How can a nanobody grip a surface where prolines, a valine and threonines lie among charged aspartates and arginines? Nonpolar groups gain from being covered, whereas charged groups give up their water reluctantly and need suitable partners in exchange. That was the problem posed by this site on 4a-hydroxytetrahydrobiopterin dehydratase from Paracoccaceae. All structures and binding effects described here were predicted by computer, and none was measured at the bench.

The target sequence: MTAVCLPCSEATPRLVPDDCRARMGGLHSDWVLDPAATCITRSFAFKGFAKPVQLANLCAWYAEKSGHHPDIAFGWGYARVTYTTHEIGGLSEVDFATAEGLDRLLA

The starting nanobody, numbered sequentially rather than by an antibody scheme: QVQLQESGGGLVQAGGSLRLSCAASGNTSIIDTSGWYRQAPGKEREFVAGIKGGRTVYADSVKGRFTISRDNAKNTVYLQMNSLKPEDTAVYYCAAFSLQYVVIYWGQGTQVTVSS

Predicted starting complex, target first:
């Protein structure tokens, strides 16, 4: 289940934008790559507040297990999960591997 | 909620320059990231340049020749294209991303044709 193993640093290789675009095909179709290839984000729609909270807790648990932490936002009716490699201001292998792992966990 | 309008495309000889503009209107306060993509006939749409805050990113094929910039007061993103090559011939699309809504807005595209 572990998708990634090593903490990111400023030396973590940044993926070029066209590689990021190509890797989107391996992710759930709801993931969105921003036009500058700095992050990938998936939004979830729910009824009420309980399921957004449950999703946020699952993502937090998965982040601790995988060692790579997203930004998580949630509120009434929604949750939003964003992966980026903050140390490089862009996307790395770990962002895609972790997003793929989250997709499998939620399947 | 956001409309993007490209302008500045046209026919130019190799070695020449063009400046593309992408004017945003509507709820422009939600735009976090902007970029330019292009699609040549028979090819997949490919990344050209992106801008988020003060950071810019370029495709290797355009580095040193193209410059992306933003005028926040005009809600307009520019692509300055210098030293143009026939390989740069494509429809150029402006893109904007809203993190709040997790959506990409696209312009209709502007044709750039570089003759040898």
């Amino acid at each position: 289940m572990t998708a990634v193993c090593l903490p990111c640093s400023e030396a973590t290789p940044r993926l070029v934008p066209d590689d990021c675009r190509a890797r989107m095909g391996g992710l759930h179709s709801d993931w969105v790559l921003d036009p500058a290839a700095t992050c990938i984000t998936r939004s979830f729609a729910f009824k009420g507040f309980a399921k957004p909270v449950q999703l946020a807790n699952l993502c937090a648990w998965y982040a601790e297990k995988s060692g790579h932490h997203p930004d998580i936002a949630f509120g009434w009716g929604y949750a939003r999960v964003t992966y980026t490699t903050h140390e490089i201001g862009g996307l790395s292998e770990v962002d895609f591997a972790t997003a793929e792992g989250l997709d499998r966990l939620l399947a | 909620q956001v409309q993007l309008q490209e302008s500045g495309g046209g026919l130019v000889q190799a070695g020449g320059s063009l400046r593309l503009s992408c004017a945003a209107s509507g709820n422009t306060s939600i735009i976090d990231t902007s970029g330019w993509y292009r699609q040549a006939p028979g090819k997949e749409r490919e990344f050209v340049a992106g801008i988020k805050g003060g950071r810019t990113v370029y495709a290797d094929s355009v580095k040193g020749r193209f410059t992306i910039s933003r005028d926040n007061a005009k809600n307009t993103v520019y692509l300055q294209m210098n030293s143009l090559k026939p390989e740069d011939t494509a429809v150029y699309y402006c893109a904007a991303f809203s993190l709040q809504y997790v959506v990409i807005y696209w312009g209709q595209g502007t044709q750039v044709t570089v003759s040898s």

In the starting model, the binder's Thr33, Tyr37, Ala95 and Phe97 surrounded Pro35 in a target loop. The binder's third variable loop, CDR3, also reached the target's strands, while CDR2 and part of the framework met a helix. Each round mutated the parent sequence, meaning the best design up to that point.

## Round 1

Thr33→Lys in CDR1 was paired with Gln100→Asp in CDR3. The threonine had hydrogen-bonded to target Asp34 and rested against Pro35 and Ala36, while the glutamine's backbone bonded to target Arg80. The variant was predicted to bind far more weakly, and no reliable complex emerged. Lysine might have complemented the aspartate's charge but was perhaps too long, although either mutation could have been responsible.

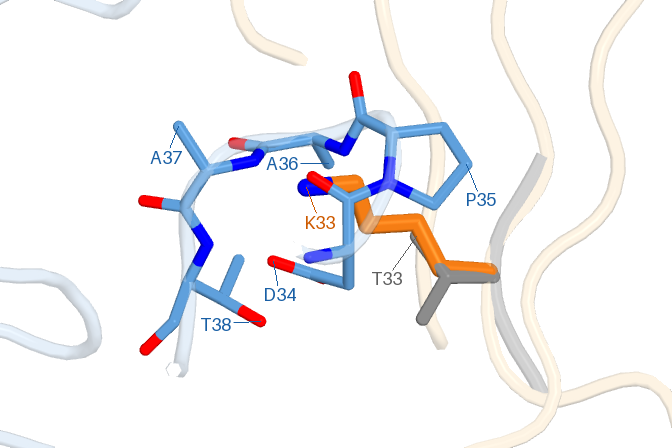
Thr33→Lys is overlaid on the parent pose near Asp34, Pro35 and Ala36, with the old side chain gray, the new one orange and target residues blue. Each close-up shows one of several predicted models, with close polar atoms joined by dashes; the description keeps to bonds found in a majority of the models.

## Round 2

Ala95→Arg replaced a methyl group at the base of CDR3 that lay against target Pro35. The calculation strongly disfavored it and could not place the binder with confidence. A long, charged side chain probably suited the nonpolar proline ring poorly.

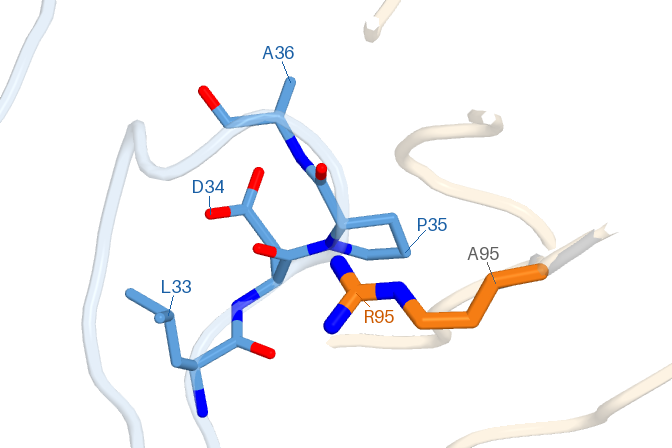
Ala95→Arg is superimposed on the parent pose beside target Leu33 through Ala36.

## Round 3

Ser34→Val changed a CDR1 residue that only grazed target Pro35 and Ala36. It came out far ahead in the prediction and entered the parent sequence. The valine merely brushed Pro35, so direct contacts did not explain the gain. Valine favors extended backbones, and it may have steadied the strand that presented the binder's neighboring Thr33.

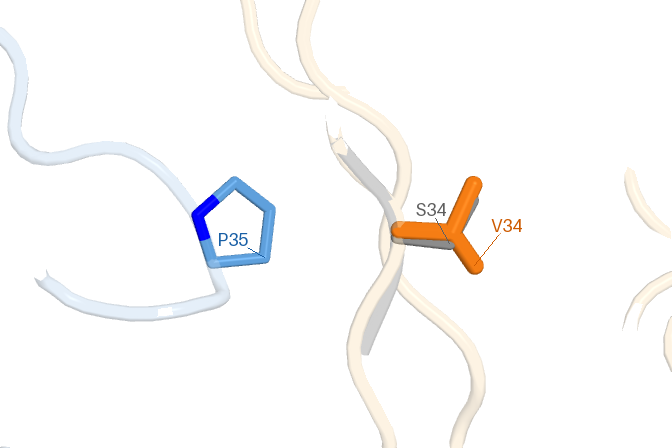
Ser34→Val is shown beside target Pro35.

## Round 4

Two CDR3 mutations came together, Ala96→Trp and Val102→Tyr. The alanine had scarcely reached target Pro35, whereas the valine sat among target Val32, Thr41, Ser43 and Arg80. Predicted binding was much weaker.

The tryptophan still hardly met Pro35, and the tyrosine kept only Thr41 and Arg80. Binder Ile104 gained contact with Pro35, but binder Leu99 left Thr41, and binder Asp32 approached the similarly charged target Asp34. The added bulk may have shifted the loop.

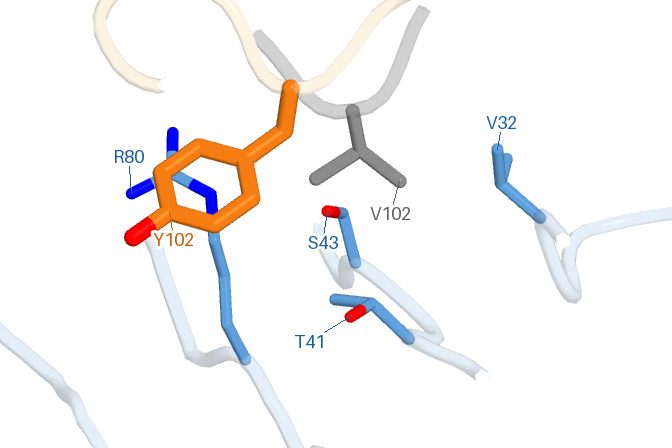
Val102→Tyr appears with target Val32, Thr41, Ser43 and Arg80.

## Round 5

Thr33→Ile altered only the CDR1 residue that hydrogen-bonded to target Asp34. This variant fell far behind in the prediction, with no dependable binding arrangement. Isoleucine kept threonine's branching but exchanged its hydroxyl for an ethyl group, suggesting that the hydrogen bond, the smaller size or both mattered.

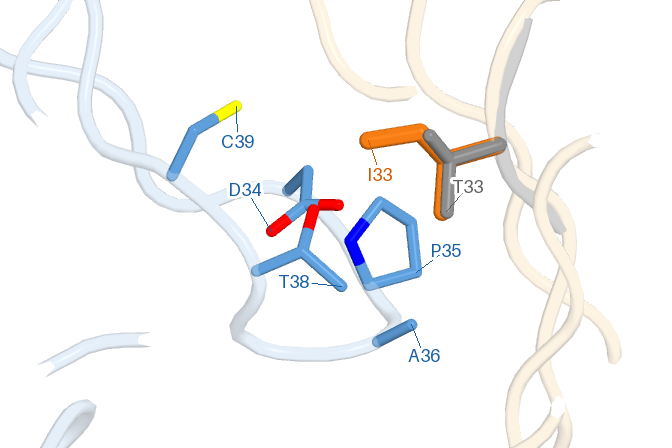
Thr33→Ile is laid onto the parent pose near target Asp34, Pro35 and Ala36.

## Round 6

Leu99→Lys and Val102→Leu changed two CDR3 residues that both leaned on target Thr41 and Arg80. The pair was heavily disfavored by the calculation, which left the binder's placement uncertain. Lysine could have been repelled by the arginine, and leucine could have overfilled the valine's space, but these effects were not separated.

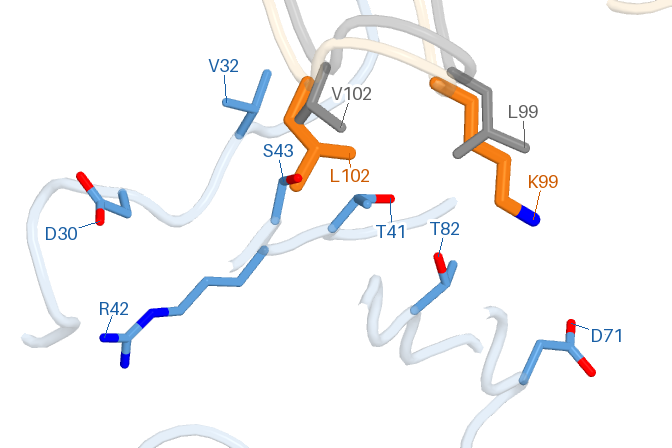
Leu99→Lys and Val102→Leu are overlaid on the parent pose near target Val32, Thr41, Ser43 and Thr82.

## Round 7

Ile51→Pro in CDR2 accompanied Phe97→Asp in CDR3. The isoleucine had just skimmed target Ala36, while the phenylalanine covered target Val32, Asp34 and Pro35. The variant was predicted to bind much more weakly and had no convincing pose. Replacing an aromatic ring with a negative charge beside Asp34 was a plausible cause, as was proline's disruption of the CDR2 backbone.

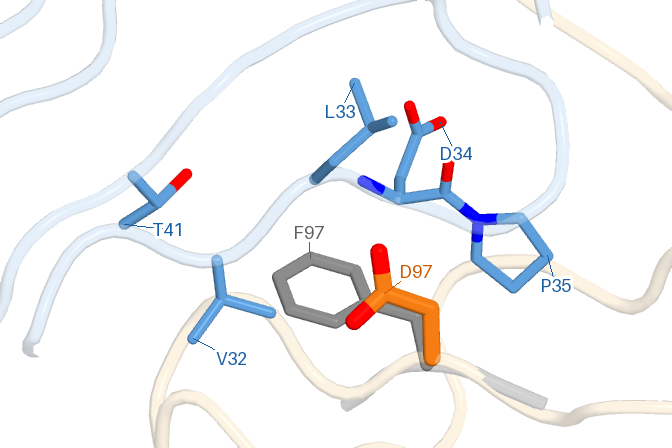
Phe97→Asp is placed on the parent pose by target Val32, Asp34 and Pro35.

## Round 8

Ile51→Ala shortened the residue at the fringe of target Ala36, and Leu99→Trp enlarged the one on target Thr41 and Arg80. Together they came out far behind in the prediction, without a trustworthy complex. Alanine may have left a cavity beneath CDR2, or tryptophan may have been too broad for the strand surface.

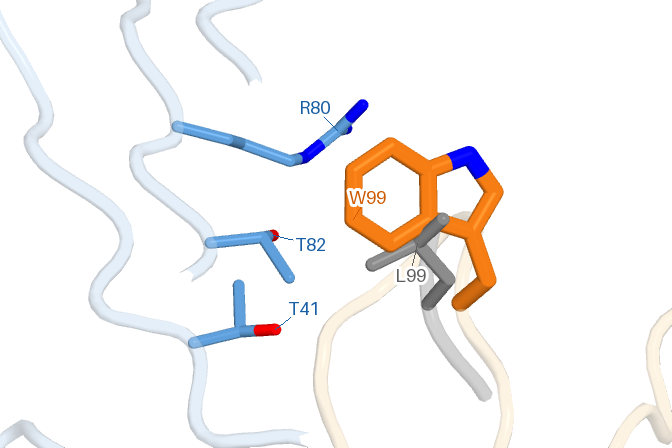
Leu99→Trp is drawn with target Thr41, Arg80 and Thr82.

## Round 9

Ala95→Lys returned to the small CDR3 residue against target Pro35. Much weaker binding was predicted, and the docking geometry was unresolved. Lysine echoed arginine, supporting the inference that a long, positively charged side chain was costly to bury here.

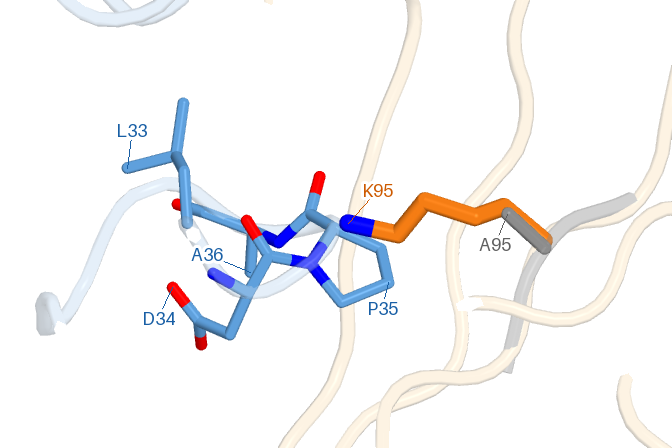
Ala95→Lys is superimposed on the parent pose alongside target Leu33 through Ala36.

## Round 10

Gly50→Asp and Ile51→Ala changed adjacent CDR2 residues, each in marginal contact with target Ala36. The calculation strongly disfavored the combination and offered no reliable pose. Aspartate may have forced a charge into a cramped spot. However, Ile51→Ala was shared with round 8 and could have contributed to both losses.

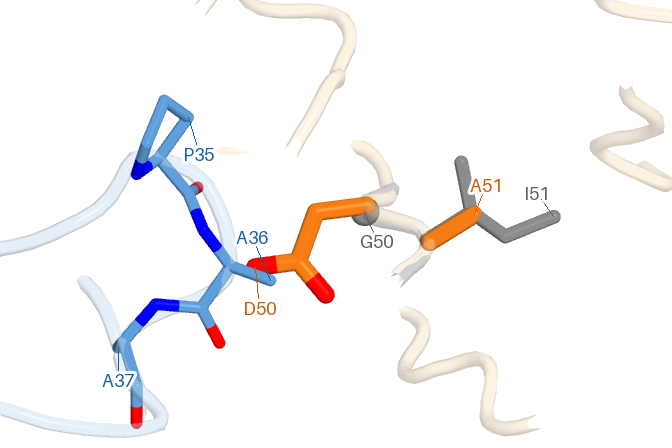
Gly50→Asp and Ile51→Ala are overlaid on the parent pose near target Pro35, Ala36 and Ala37.

## Round 11

Gly35→Met added a side chain where CDR1 made only glancing contact with target Pro35. The variant was predicted to bind far more weakly, and its position on the target was unclear. Since even flexible, nonpolar methionine was not accommodated, glycine probably served to leave room for the target loop.

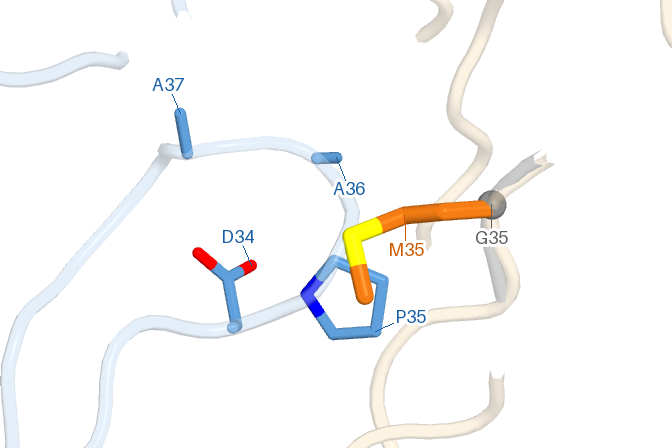
Gly35→Met is laid onto the parent pose beside target Asp34 through Ala37.

## Round 12

Thr33→Ser removed a methyl group from the partner of target Asp34, while Val57→Ile lengthened a CDR2 residue resting on target Pro17. The pair was predicted to bind more tightly, and both mutations joined Val34 in the parent sequence.

Serine kept the hydrogen bond but gave up threonine's close packing. Isoleucine retained Pro17 and also reached target Arg14, while binder Arg55 no longer sat near that like charge. The gain could have come from a less crowded hydrogen bond, broader CDR2 contact or both.

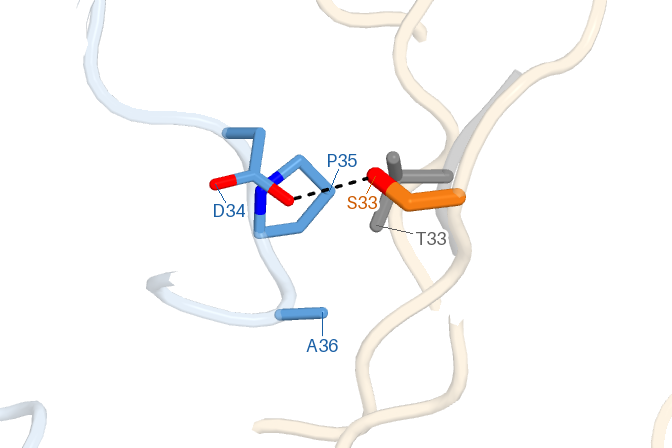
Thr33→Ser is shown with target Asp34, Pro35 and Ala36.

## Round 13

Ile57→Leu reshaped the side chain on target Arg14 and Pro17, and Phe97→Leu replaced the ring over target Val32, Asp34 and Pro35. The prediction put this variant far behind and yielded no credible complex. Both positions stayed hydrophobic, so shape apparently mattered at one or both, perhaps through the flat face that phenylalanine offered the loop.

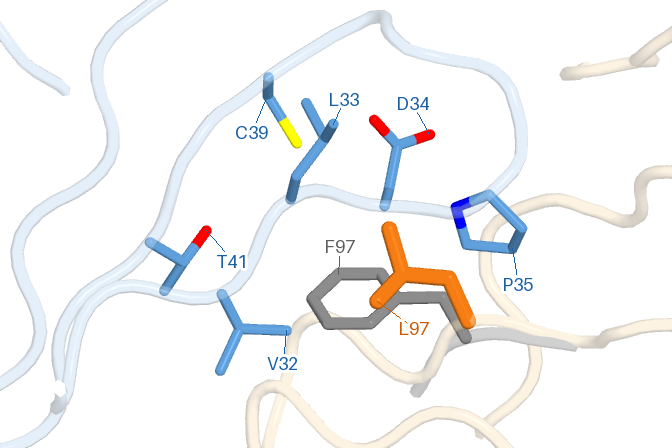
Phe97→Leu is overlaid on the parent pose near target Val32, Asp34 and Pro35.

## Round 14

Val103→Lys and Ile104→Val lay toward the end of CDR3. Val103 had no persistent target contact, and Ile104 touched target Val32. The calculation favored the pair, and both were carried forward.

Lys103 likewise found no lasting partner, while Val104 settled against target Pro35. Binder Lys52 regained a hydrogen bond to target Thr38 seen in the starting model, although binder Arg55 again neared target Arg14. The shorter valine may have improved the seating, or lysine may have suited an exposed position.

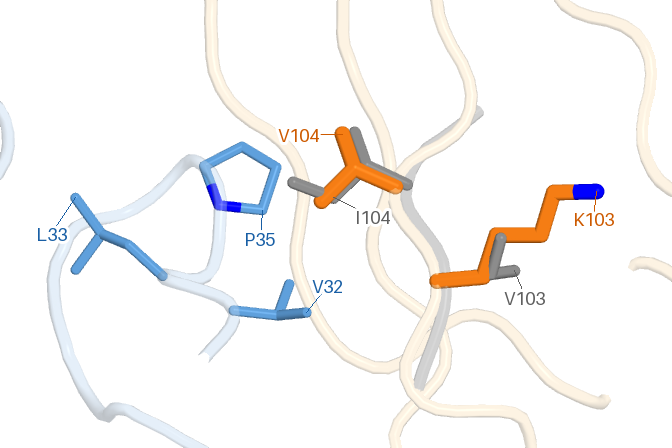
Val103→Lys and Ile104→Val appear with target Val32, Leu33 and Pro35.

## Round 15

Leu99→Ile moved a branch point beside target Thr41 and Arg80, and Val102→Gly removed the side chain spanning those residues and target Val32 and Ser43. Binding was predicted to be much weaker, with no well-defined pose. Lost packing and a floppier CDR3 offered a likely explanation, though isoleucine's share remained unknown.

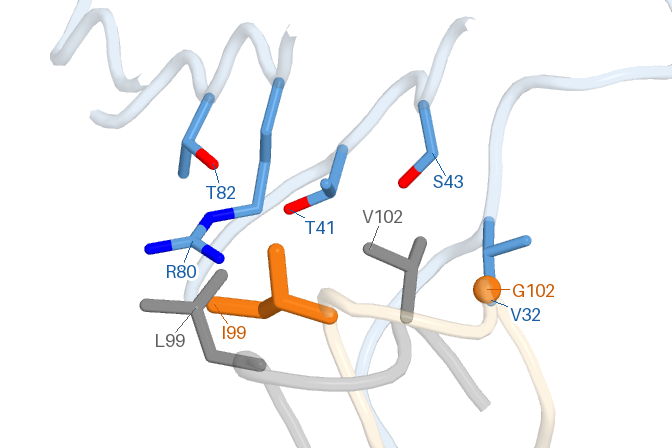
Leu99→Ile and Val102→Gly are drawn with target Val32, Thr41, Ser43 and Arg80.

## Round 16

Ser33→Gly removed the hydroxyl bonded to target Asp34, and Ala96→Val enlarged a residue that hardly met target Pro35. This variant came out behind in the prediction. Both new residues only brushed the target loop, and binder Leu99 lost target Thr41, as it had when position 96 grew in round 4. The missing hydrogen bond and a nudged CDR3 could each have contributed.

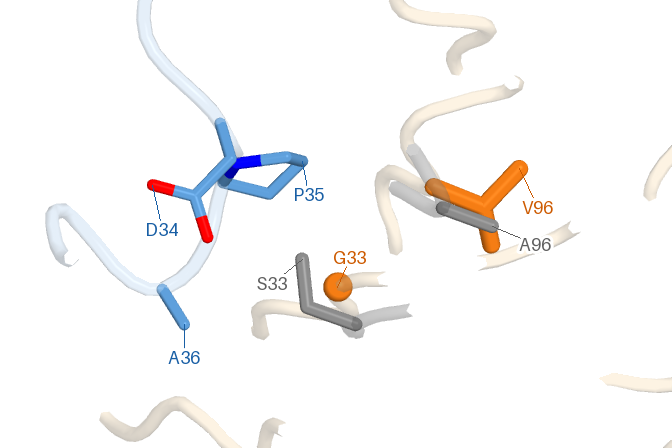
Ser33→Gly and Ala96→Val are shown near target Asp34, Pro35 and Ala36.

## Round 17

Ala95→Trp put a large, uncharged ring system in place of the methyl group on target Pro35. It was disfavored by the calculation, though less severely than arginine or lysine had been against their parent sequences.

Tryptophan covered target Pro35 and Ala36, binder Phe47 reached Ala36, and binder Tyr37 gained a hydrogen bond to target Arg21. But the bonds from binder Ser33 to target Asp34 and from the binder's Arg45 backbone to Arg21 disappeared. Bulk was apparently accommodated at the price of disturbing existing interactions.

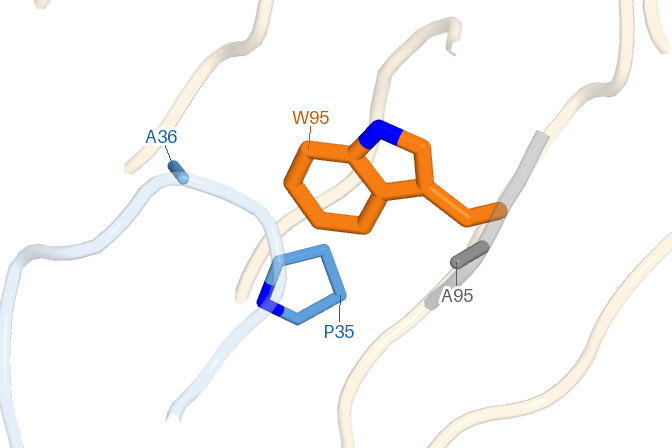
Ala95→Trp appears beside target Pro35 and Ala36.

## Round 18

Ser33→Tyr and Ile57→Phe introduced aromatic rings where serine had bonded to target Asp34 and isoleucine had met target Arg14 and Pro17. The pair was predicted to bind far more weakly and could not be placed reliably. Tyrosine probably held its hydroxyl too far out to replace serine's, although phenylalanine may also have fitted poorly.

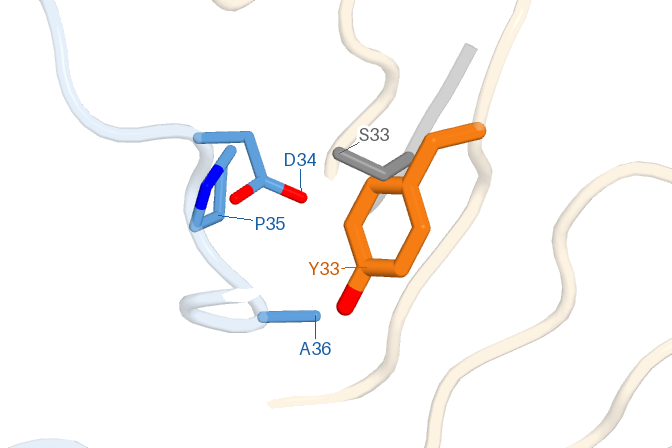
Ser33→Tyr is drawn with target Asp34, Pro35 and Ala36.

## Round 19

Gly50→Leu changed only the CDR2 glycine at the edge of target Ala36. It came out far behind in the prediction, with no settled binding geometry. Together with the aspartate variant, this suggested a lack of space at position 50, whatever the side chain's polarity.

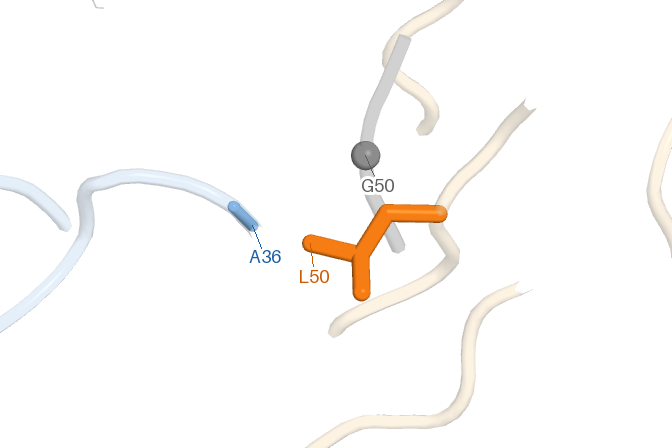
Gly50→Leu is shown next to target Ala36.

## What the predictions favored

The best design came from round 14 and carried Thr33→Ser, Ser34→Val, Val57→Ile, Val103→Lys and Ile104→Val. It was predicted to bind far more tightly than the starting nanobody, through a confidently modelled interface.

Its sequence: QVQLQESGGGLVQAGGSLRLSCAASGNTSIIDSVGWYRQAPGKEREFVAGIKGGRTIYADSVKGRFTISRDNAKNTVYLQMNSLKPEDTAVYYCAAFSLQYVKVYWGQGTQVTVSS

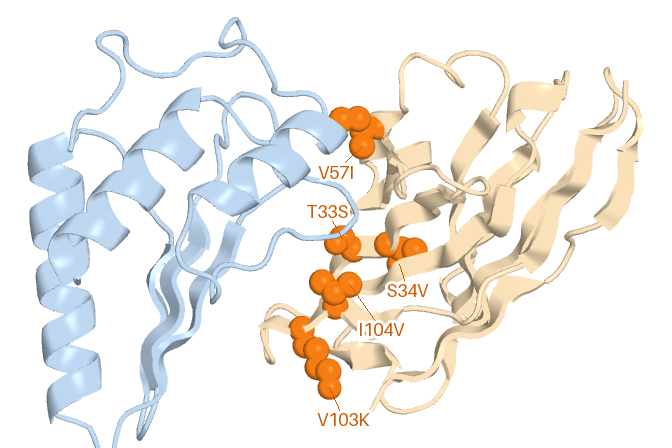
The whole final complex is shown with the target pale blue, the binder pale orange and the side chains that differ from the start as orange spheres.

The predictions favored a close, largely nonpolar cradle for target Pro35, formed by the binder's Tyr37, small Ala95, aromatic Phe97 and Val104. Beside it, they favored a short hydroxyl-bearing side chain at binder position 33 to bond with target Asp34, and glycines at binder positions 35 and 50, probably for clearance. Valine at binder position 34 gave the only gain traceable to a single mutation, despite hardly touching the target.

Around that center, the binder's medium-sized hydrophobic Leu99 and Val102 covered the target's strands, Phe47 and Ile57 met target Pro17, and Lys52 bonded to target Thr38. The predictions argued against charge or bulk at binder position 95, large residues at 33, and filling either glycine's space. With less certainty, because those mutations came in pairs, they also favored keeping the ring at 97 and the shapes of leucine at 99 and valine at 102.